# A nanobody against the BH2960 protein, substitution by substitution

The starting design is a nanobody that sits against a helical stretch of the BH2960 protein from Halalkalibacterium halodurans. Its CDR2 loop covers one end of that stretch, while CDR3 covers the other and reaches a neighbouring strand. All structures and binding outcomes here are computer predictions, not measurements.

Target sequence: MSQHFAMERQALRQLRKLRVEKRPESVLQSLYAQAILEYAIFAYRKKEIDEAIDQALEKRDQDAFMSLTNKRQVFIDEYKNGKIVEEQGHKLQLLFF

Starting nanobody: QVKLEESGGGLVQAGGSLRLSCAASERTFGRAVVAWFRQAPGAEREFVAVINWSYGVTYYADSVKGRFTISRDNAKVTVYLQMNNLKREDTAVYFCAVSRSGRISISDERYEYWGQGTQVTVSS

Predicted starting complex, target first:
């Protein structure tokens, strides 16, 4: 149950549609597991970057701040179009923003 | 290309514990996803646990959640499976598997590299 709270509403709608289309339960479970893990990776990476930026501001480290804000933009660009997870030809689109 | 060595299997009484290890013979797992699967006699191979090497994010099969813990040691390039409160239904050959694509899956088809397996036998 705790792993469900990381699931985005849009991804859950896609899974419900696949269940209505009677896709195998193993496929649905695999897509769900992939989504949970991808959202957890996103959350971990976002937290690390945001905390590093906060620390640079607290220390008034301008070089670190500029470097980290560039890294944050690269991270945003990596996720802005979402990710596709797949199992046996069935796809689930994950959105992060 | 990735060579995997499992260890730590054996015979243990129900309620007991074992720790399995999966070591790469080469320099790093990198961005890989490392999973444990198991296969009991006459059964299909089933997913147990998975870890993303870079970020340490994990996922567990419902049958082992709360009893098994997958972890990593970056320095030794090793993934562990700590198995507590073992039950007879945990008896199986346990396999370490790696996907270098970094795509996390509970499906064994997504894993390119496999160890030879280590036997875990839980007696009553």
């Amino acid at each position: 149950m705790s792993q469900h709270f990381a699931m985005e509403r849009q991804a859950l709608r896609q899974l419900r549609k696949l269940r209505v289309e009677k896709r195998p339960e193993s496929v649905l479970q695999s897509l769900y597991a992939q989504a949970i893990l991808e959202y957890a990776i996103f959350a971990y990476r976002k937290k690390e970057i945001d905390e590093a930026i906060d620390q640079a501001l607290e220390k008034r480290d301008q070089d670190a701040f500029m470097s980290l804000t560039n890294k944050r933009q690269v991270f945003i660009d990596e996720y802005k179009n979402g990710k596709i997870v797949e199992e046996q030809g069935h796809k689930l689109q994950l959105l992060f923003f | 290309q990735v060579k995997l060595e499992e260890s730590g299997g054996g015979l243990v009484q129900a309620g007991g514990s074992l720790r399995l290890s999966c070591a790469a013979s080469e320099r790093t797992f990198g961005r890989a996803v490392v999973a444990w699967f198991r296969q009991a006699p006459g059964a299909e191979r089933e997913f147990v646990a998975v870890i993303n090497w870079s970020y340490g994010v994990t996922y567990y099969a419902d049958s082992v959640k709360g009893r098994f813990t997958i972890s990593r040691d970056n320095a030794k390039v090793t993934v562990y499976l700590q198995m507590n409160n073992l039950k007879r239904e945990d008896t199986a050959v346990y396999f370490c598997a790696v996907s270098r694509s970094g795509r996390i899956s509970i499906s064994d088809e997504r894993y390119e590299y496999w160890g030879q397996g280590t036997q875990v036998t839980v007696s009553s």

Numbering is sequential along each chain and follows no antibody scheme. In CDR2, the binder's Asn52, Tyr55, Val57 and Tyr59 lie against target residues between Ala33 and Arg45. In CDR3, the binder's Ile104 and Ile106 touch the helix, while its Ser105, Ser107 and Arg110 make polar contacts with target Glu87. The binder's Glu109 also lies near that glutamate, with the same charge.

## The two loops along the helix

Candidate 1 is p.Tyr55Gly + p.Arg100Asp. The binder's Tyr55 rests on target Ile41, Tyr44 and Arg45 and hydrogen-bonds to the last, whereas its Arg100 has no lasting contact. Computed binding goes down, and the starting design remains the running best. The variant cannot be placed reliably. Losing the ring is a plausible cause, though the charge reversal may contribute.

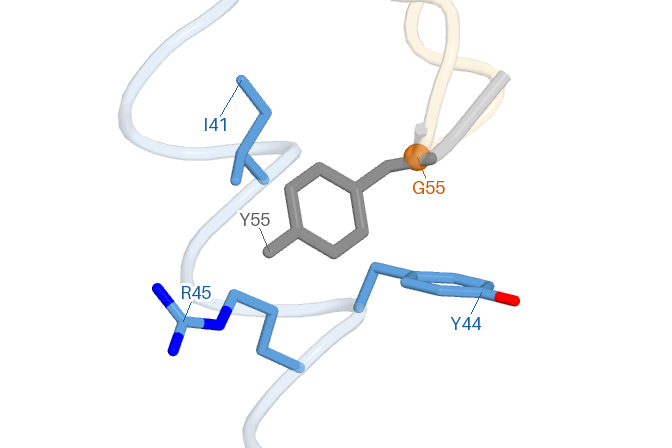
The p.Tyr55Gly substitution is overlaid on the earlier pose, with the old side chain gray, the new residue orange, and target Ile41, Tyr44 and Arg45 blue. Throughout, dashed lines are the polar contacts of just the one model drawn; some don't hold up in repeat predictions, and the text doesn't count them.

Candidate 2, p.Ser105Thr + p.Ile106Asn, changes a serine hydrogen-bonded to target Glu87 and an isoleucine lying against target Gln29 and Ser30. Again computed binding goes down, so neither substitution is kept. No dependable complex emerges. Asparagine may be too polar here, or threonine's extra methyl may disturb the hydrogen bond.

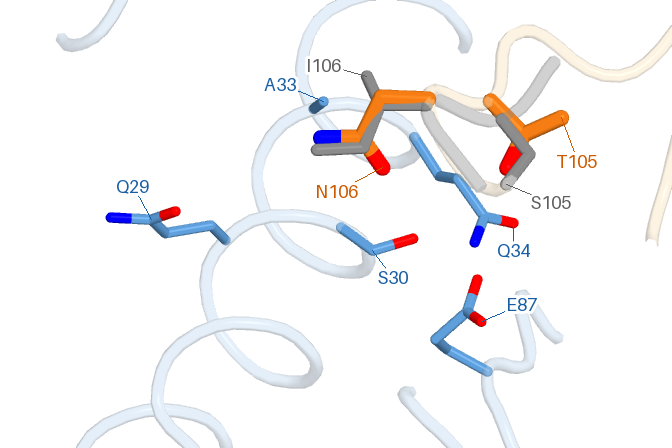
The p.Ser105Thr + p.Ile106Asn pair is overlaid on the earlier pose near target Gln29, Ser30 and Glu87.

In candidate 3, p.Tyr59Phe + p.Ser105Tyr, the original tyrosine touches target Gln3, Ala33 and Leu37, and the serine bonds to target Glu87. Computed binding holds about level, and the starting design stays. The binder's Phe59 keeps the first two contacts, and its Tyr105 leans on target Gln34. That new contact may offset the losses, which include hydrogen bonds to target Glu87 and the Glu86 backbone.

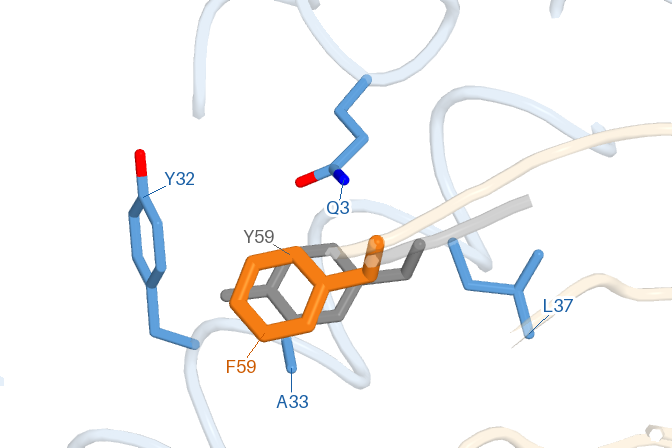
The p.Tyr59Phe substitution appears with target Gln3, Tyr32, Ala33 and Leu37.

## CDR3 between helix and strand

Candidate 4 is p.Ile106Leu + p.Ser107Phe. The isoleucine meets target Gln29 and Ser30, and the serine hydrogen-bonds to target Glu87. Computed binding goes up by a large margin, and both substitutions pass into the running best.

The binder's Leu106 keeps the old contacts, adds target Ala33 and makes a backbone hydrogen bond to target Ser30. Its Phe107 spans target Ser26, Val27 and Ser30 on the helix and Glu87 and Gln88 beyond it, while its Ile104 gains contact with target Gln34. The ring probably buries surface that serine is too small to cover, though this candidate cannot divide the credit between the substitutions.

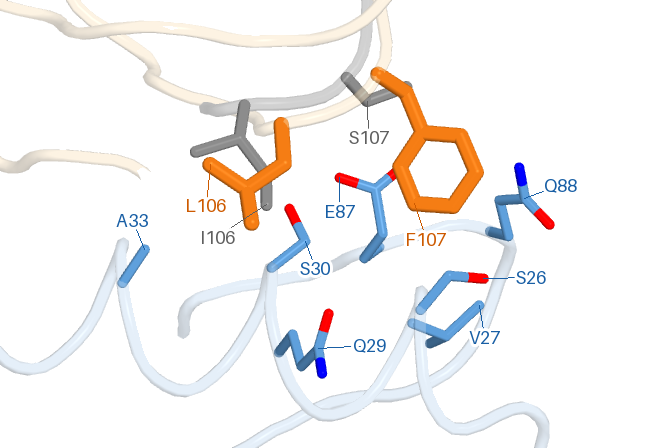
The p.Ile106Leu + p.Ser107Phe pair sits among target Ser26, Val27, Gln29, Ser30, Ala33, Glu87 and Gln88.

Candidate 5, p.Phe107Ser + p.Glu112Trp, replaces that spanning ring and a glutamate with no stable target partner. Computed binding goes down sharply, and the pair is dropped. The binder's Ser107 only grazes target Glu87, its Trp112 finds no lasting contact, and its Arg110 loses a salt bridge to target Glu86. Since neither residue at position 112 engages the target, the missing ring is the likelier cause.

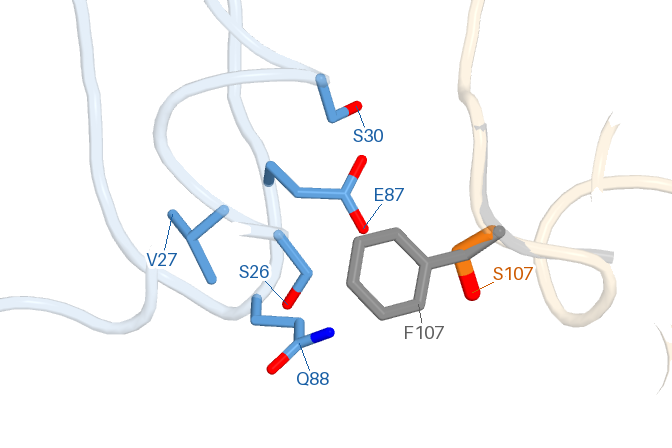
The p.Phe107Ser substitution is shown with target Ser26, Val27, Ser30, Glu87 and Gln88.

## The helical face under CDR2 and CDR3

Candidate 6 carries p.Tyr55Gln + p.Ser105Thr. In the running best, the tyrosine covers target Ile41, Tyr44 and Arg45, and the serine bonds to target Ser30 and Glu87. Computed binding goes far down, and neither change is retained. The pose is uncertain, but glutamine lacks the flat face that seems to suit this patch.

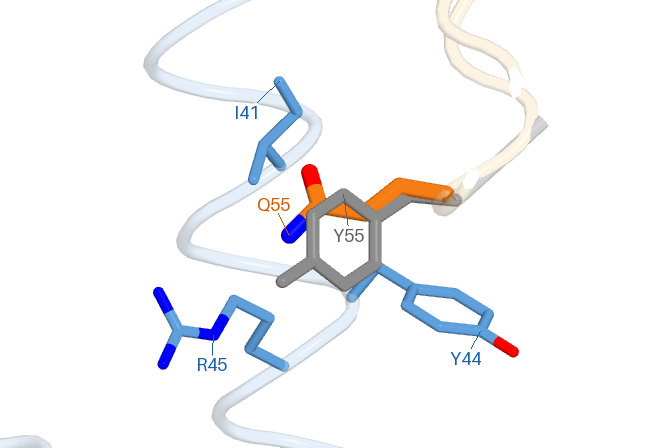
The p.Tyr55Gln substitution is superimposed on the earlier pose beside target Ile41, Tyr44 and Arg45.

Candidate 7, p.Val57Trp + p.Phe107Ser, alters a valine nestled against target Leu37, Ala40 and Ile41, along with the ring between helix and strand. Computed binding goes down steeply, leaving the running best in place. No trustworthy contacts can be read. Removing the ring could be enough, so tryptophan's own effect is unknown.

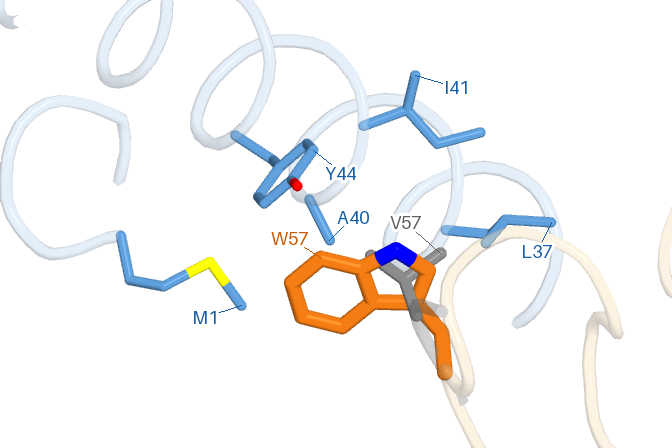
The p.Val57Trp substitution appears with target Met1, Leu37, Ala40, Ile41 and Tyr44.

Candidate 8 is p.Ile104Tyr + p.Ser105Lys. The isoleucine touches target Ala33, Gln34 and Leu37, with a backbone hydrogen bond to Gln34, and the serine links target Ser30 and Glu87. Computed binding goes down a long way, and the pair is discarded. The prediction settles on no clear arrangement. Two larger side chains may crowd a loop that lies close to the helix.

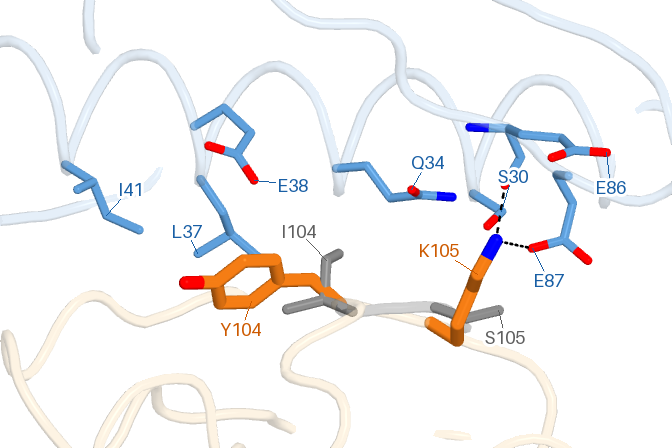
The p.Ile104Tyr + p.Ser105Lys pair is drawn near target Ser30, Gln34, Leu37, Glu38 and Glu87.

Candidate 9, p.Val57Met + p.Phe107Met, exchanges the valine on target Leu37, Ala40 and Ile41 and the ring reaching from target Ser26 to Gln88. Computed binding is essentially unchanged, and the running best stands. The binder's Met57 touches target Met1, Ala40, Ile41 and Tyr44, while its Met107 keeps only target Ser26 and Glu87. Its Tyr59 also gains target Gln3 and Tyr32, and its Tyr60 reaches that same glutamine. Nonpolar methionine may partly replace the ring, with the CDR2 contacts making up the difference.

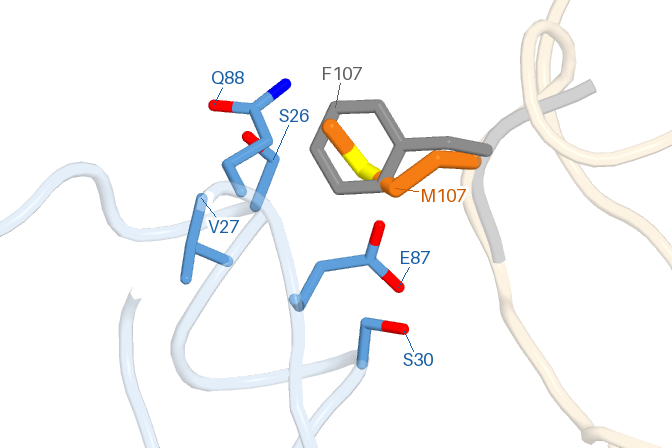
The p.Phe107Met substitution lies among target Ser26, Val27, Ser30, Glu87 and Gln88.

Candidate 10, p.Tyr55Leu + p.Phe107Ser, changes the ring over target Ile41, Tyr44 and Arg45 and the ring joining helix to strand. Computed binding goes down heavily, so both rings stay. The variant has no reliable placement, perhaps because both ends of the interface lose coverage together.

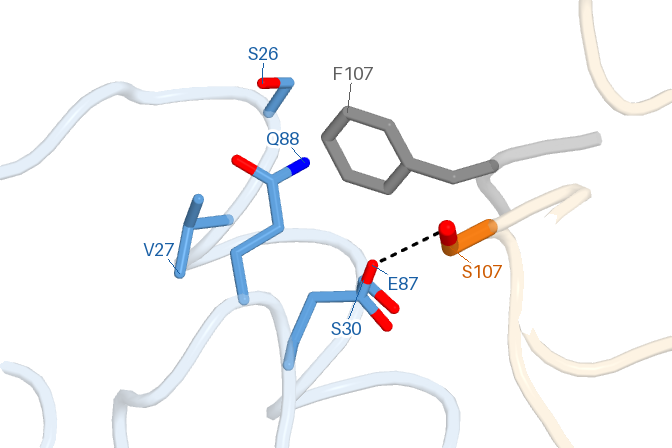
Target Ser26, Val27, Ser30, Glu87 and Gln88 surround the p.Phe107Ser site.

In candidate 11, p.Val57Lys + p.Phe107Tyr, the valine starts on target Leu37, Ala40 and Ile41, and the phenylalanine between target Val27 and Glu87. Computed binding goes down greatly, and neither substitution carries forward. The contacts are unresolved. Lysine brings charge to a nonpolar patch and tyrosine adds a hydroxyl that may not fit, so either could be responsible.

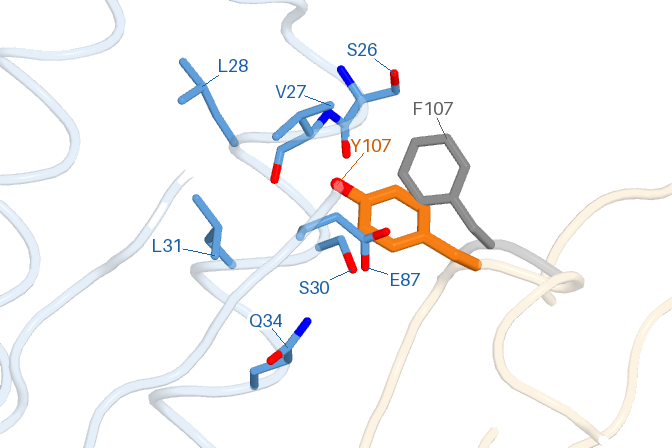
The p.Phe107Tyr substitution is overlaid on the earlier pose near target Val27, Ser30, Leu31 and Glu87.

Candidate 12 is p.Tyr55Gly + p.Leu106His. The tyrosine rests on target Ile41, Tyr44 and Arg45, and the leucine on target Gln29, Ser30 and Ala33. Computed binding goes far down, and the running best is kept. No convincing pose results, and any cost of the more polar histidine cannot be separated from that of losing the tyrosine.

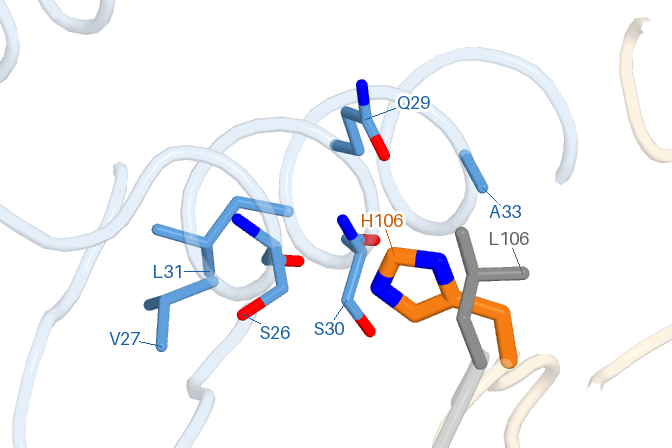
The p.Leu106His substitution is superimposed on the earlier pose near target Gln29, Ser30 and Ala33.

## The acidic strand and the opposite end of the site

Candidate 13, p.Tyr55Asn + p.Arg110Leu, changes the same tyrosine and an arginine that forms salt bridges with target Glu86 and Glu87 and bonds to the Glu86 backbone. Computed binding goes down sharply, and the pair is set aside. Although the geometry is uncertain, leucine cannot pair with acids, and asparagine probably covers less helix than tyrosine.

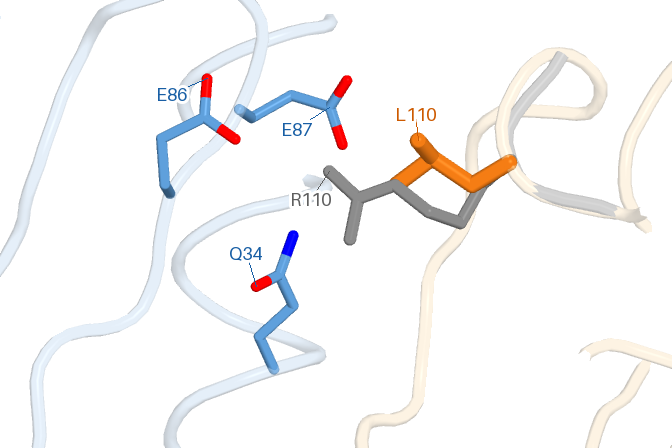
The p.Arg110Leu substitution is overlaid on the earlier pose with target Gln34, Glu86 and Glu87.

Candidate 14, p.Tyr55Ser + p.Arg110Lys, again alters the ring on target Ile41, Tyr44 and Arg45 and the arginine at the two glutamates. Computed binding goes down by a wide margin, so neither is adopted. The complex is poorly defined. Lysine keeps the charge without arginine's hydrogen-bonding geometry, but the lost ring alone might explain the result.

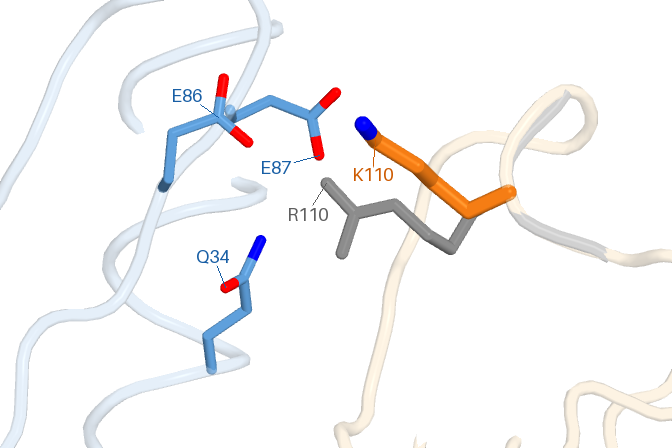
The p.Arg110Lys substitution is laid over the earlier pose beside target Gln34, Glu86 and Glu87.

Candidate 15 is p.Tyr55Trp + p.Phe107Asn, replacing the rings that rest near target Tyr44 and Val27, respectively. Computed binding goes down steeply, and the running best remains. The binder's Trp55 still covers target Ile41, Tyr44 and Arg45, but its Asn107 offers only a hydrogen bond to target Glu87. Its Ser105 loses the bond to target Ser30, and its Arg110 the salt bridge to target Glu87. This suggests that the damage lies mainly in CDR3.

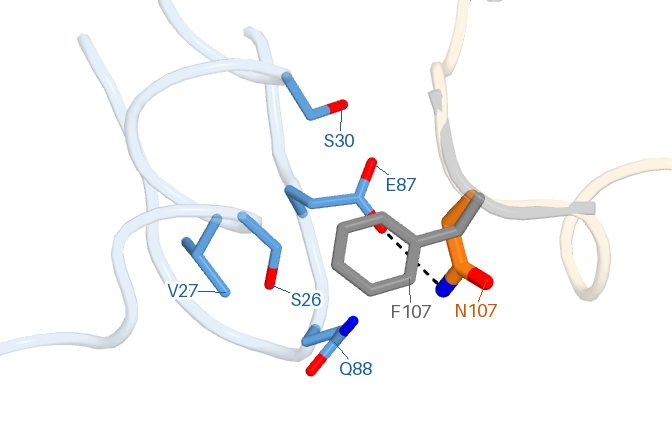
The p.Phe107Asn substitution appears with target Ser26, Val27, Ser30, Glu87 and Gln88.

Candidate 16, p.Tyr55Leu + p.Arg110Ser, replaces the tyrosine on target Ile41, Tyr44 and Arg45 and the arginine paired with target Glu86 and Glu87. Computed binding goes down greatly, and both changes are dropped. The leucine reaches only target Ile41, the serine has no stable partner, and the nanobody shifts position. The original residues may therefore help fix its orientation.

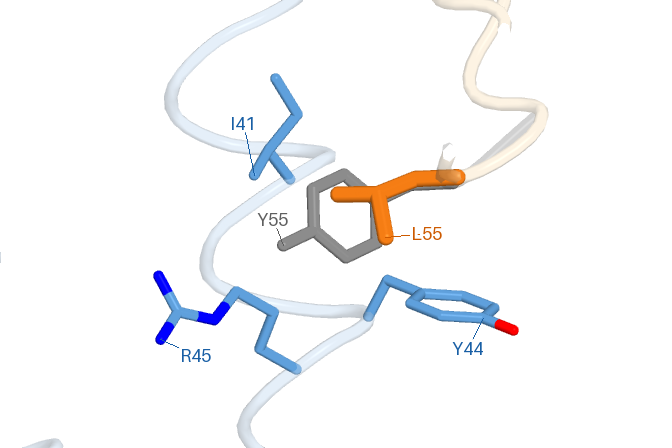
The p.Tyr55Leu substitution is shown beside target Ile41, Tyr44 and Arg45.

## The ends and middle of the helical site

Candidate 17, p.Tyr55Gly + p.Phe107Ser, changes the ring beside target Tyr44 and the ring between target Val27 and Glu87. Computed binding goes far down, leaving the running best unchanged. No dependable pose is found, probably because such small residues cover neither patch.

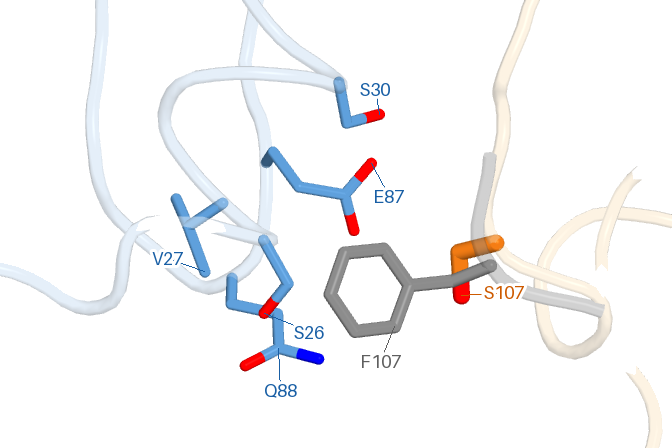
The p.Phe107Ser substitution is overlaid on the earlier pose among target Ser26, Val27, Ser30, Glu87 and Gln88.

Candidate 18 is p.Val33Ala + p.Ile104Val. The CDR1 valine makes no persistent target contact, and the isoleucine touches target Ala33, Gln34 and Leu37. Computed binding goes up, and both substitutions join the running best. The binder's Val104 retains target Gln34 and Leu37 and the backbone hydrogen bond, but no longer touches target Ala33. The new CDR1 alanine has no steady contact either. These contacts do not explain the gain, and neither substitution can be credited alone.

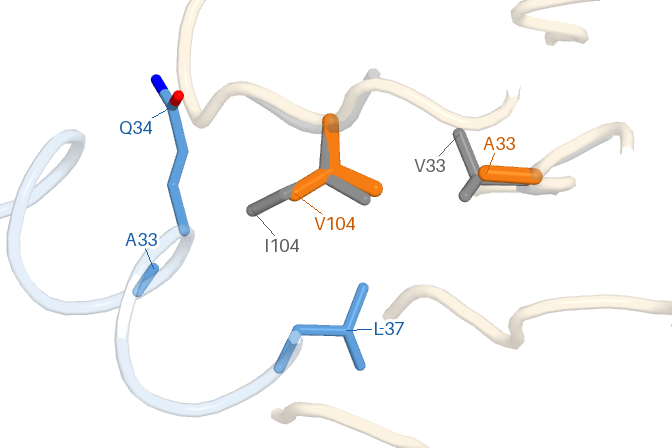
The binder's p.Val33Ala + p.Ile104Val pair is shown with target Ala33, Gln34 and Leu37.

Candidate 19, p.Tyr55Gln + p.Ser105Arg, changes the tyrosine on target Ile41, Tyr44 and Arg45 and the serine bonded to target Ser30 and Glu87. Computed binding goes down sharply, and the pair is not kept. Placement is unreliable. The missing ring may be responsible, and arginine may be too long for the serine's role.

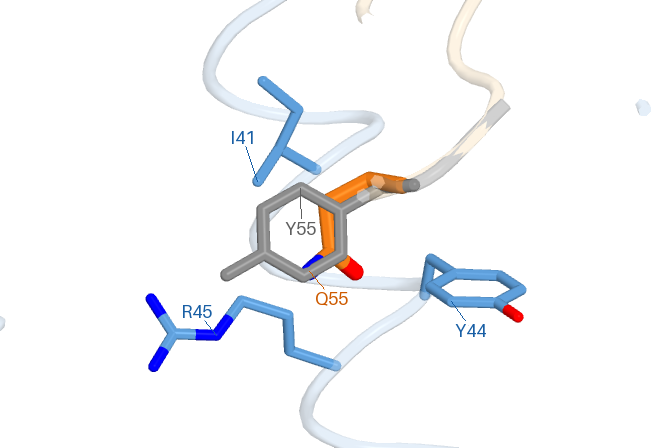
The p.Tyr55Gln substitution is laid over the earlier pose with target Ile41, Tyr44 and Arg45.

## The whole interface

The overall best is candidate 18, which differs from the start by p.Val33Ala + p.Ile104Val + p.Ile106Leu + p.Ser107Phe. Its computed binding is far above that of the starting design, and its interface is predicted with confidence.

Final nanobody: QVKLEESGGGLVQAGGSLRLSCAASERTFGRAAVAWFRQAPGAEREFVAVINWSYGVTYYADSVKGRFTISRDNAKVTVYLQMNNLKREDTAVYFCAVSRSGRVSLFDERYEYWGQGTQVTVSS

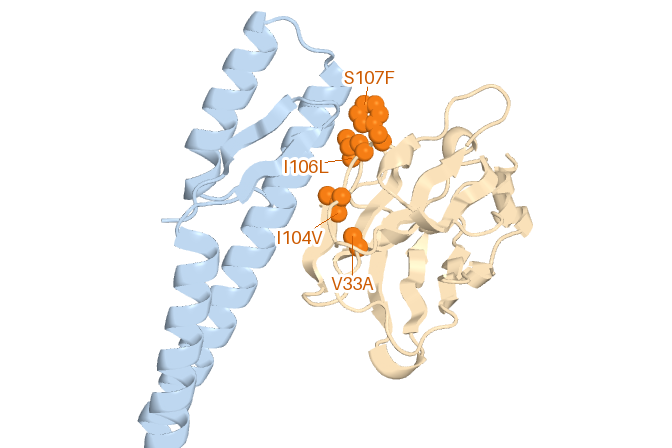
The final complex shows the target in pale blue and the binder in pale orange, with side chains that differ from the start as orange spheres.

The predictions favor a binder that covers both ends of the helical site. The clearest preference is for a large nonpolar side chain at binder position 107, between helix and strand: phenylalanine, or possibly methionine, which is seen only alongside Met57. At the other end they favor the binder's Tyr55 over target Ile41, Tyr44 and Arg45. Every candidate that replaces it fares worse, though always with a second substitution, and tryptophan preserves its contacts.

Between these ends, the favored binder has nonpolar residues of moderate size at positions 57, 104 and 106, with Val104 accompanied by Ala33 in CDR1. It also keeps an aromatic ring at 59, a small hydrogen-bonding serine at 105, and Arg110 facing target Glu86 and Glu87. As far as paired substitutions can show, the predictions argue against small or polar replacements at binder positions 55 and 107, polar residues at 106, positive charge at 57 or 105, and giving up the arginine at 110.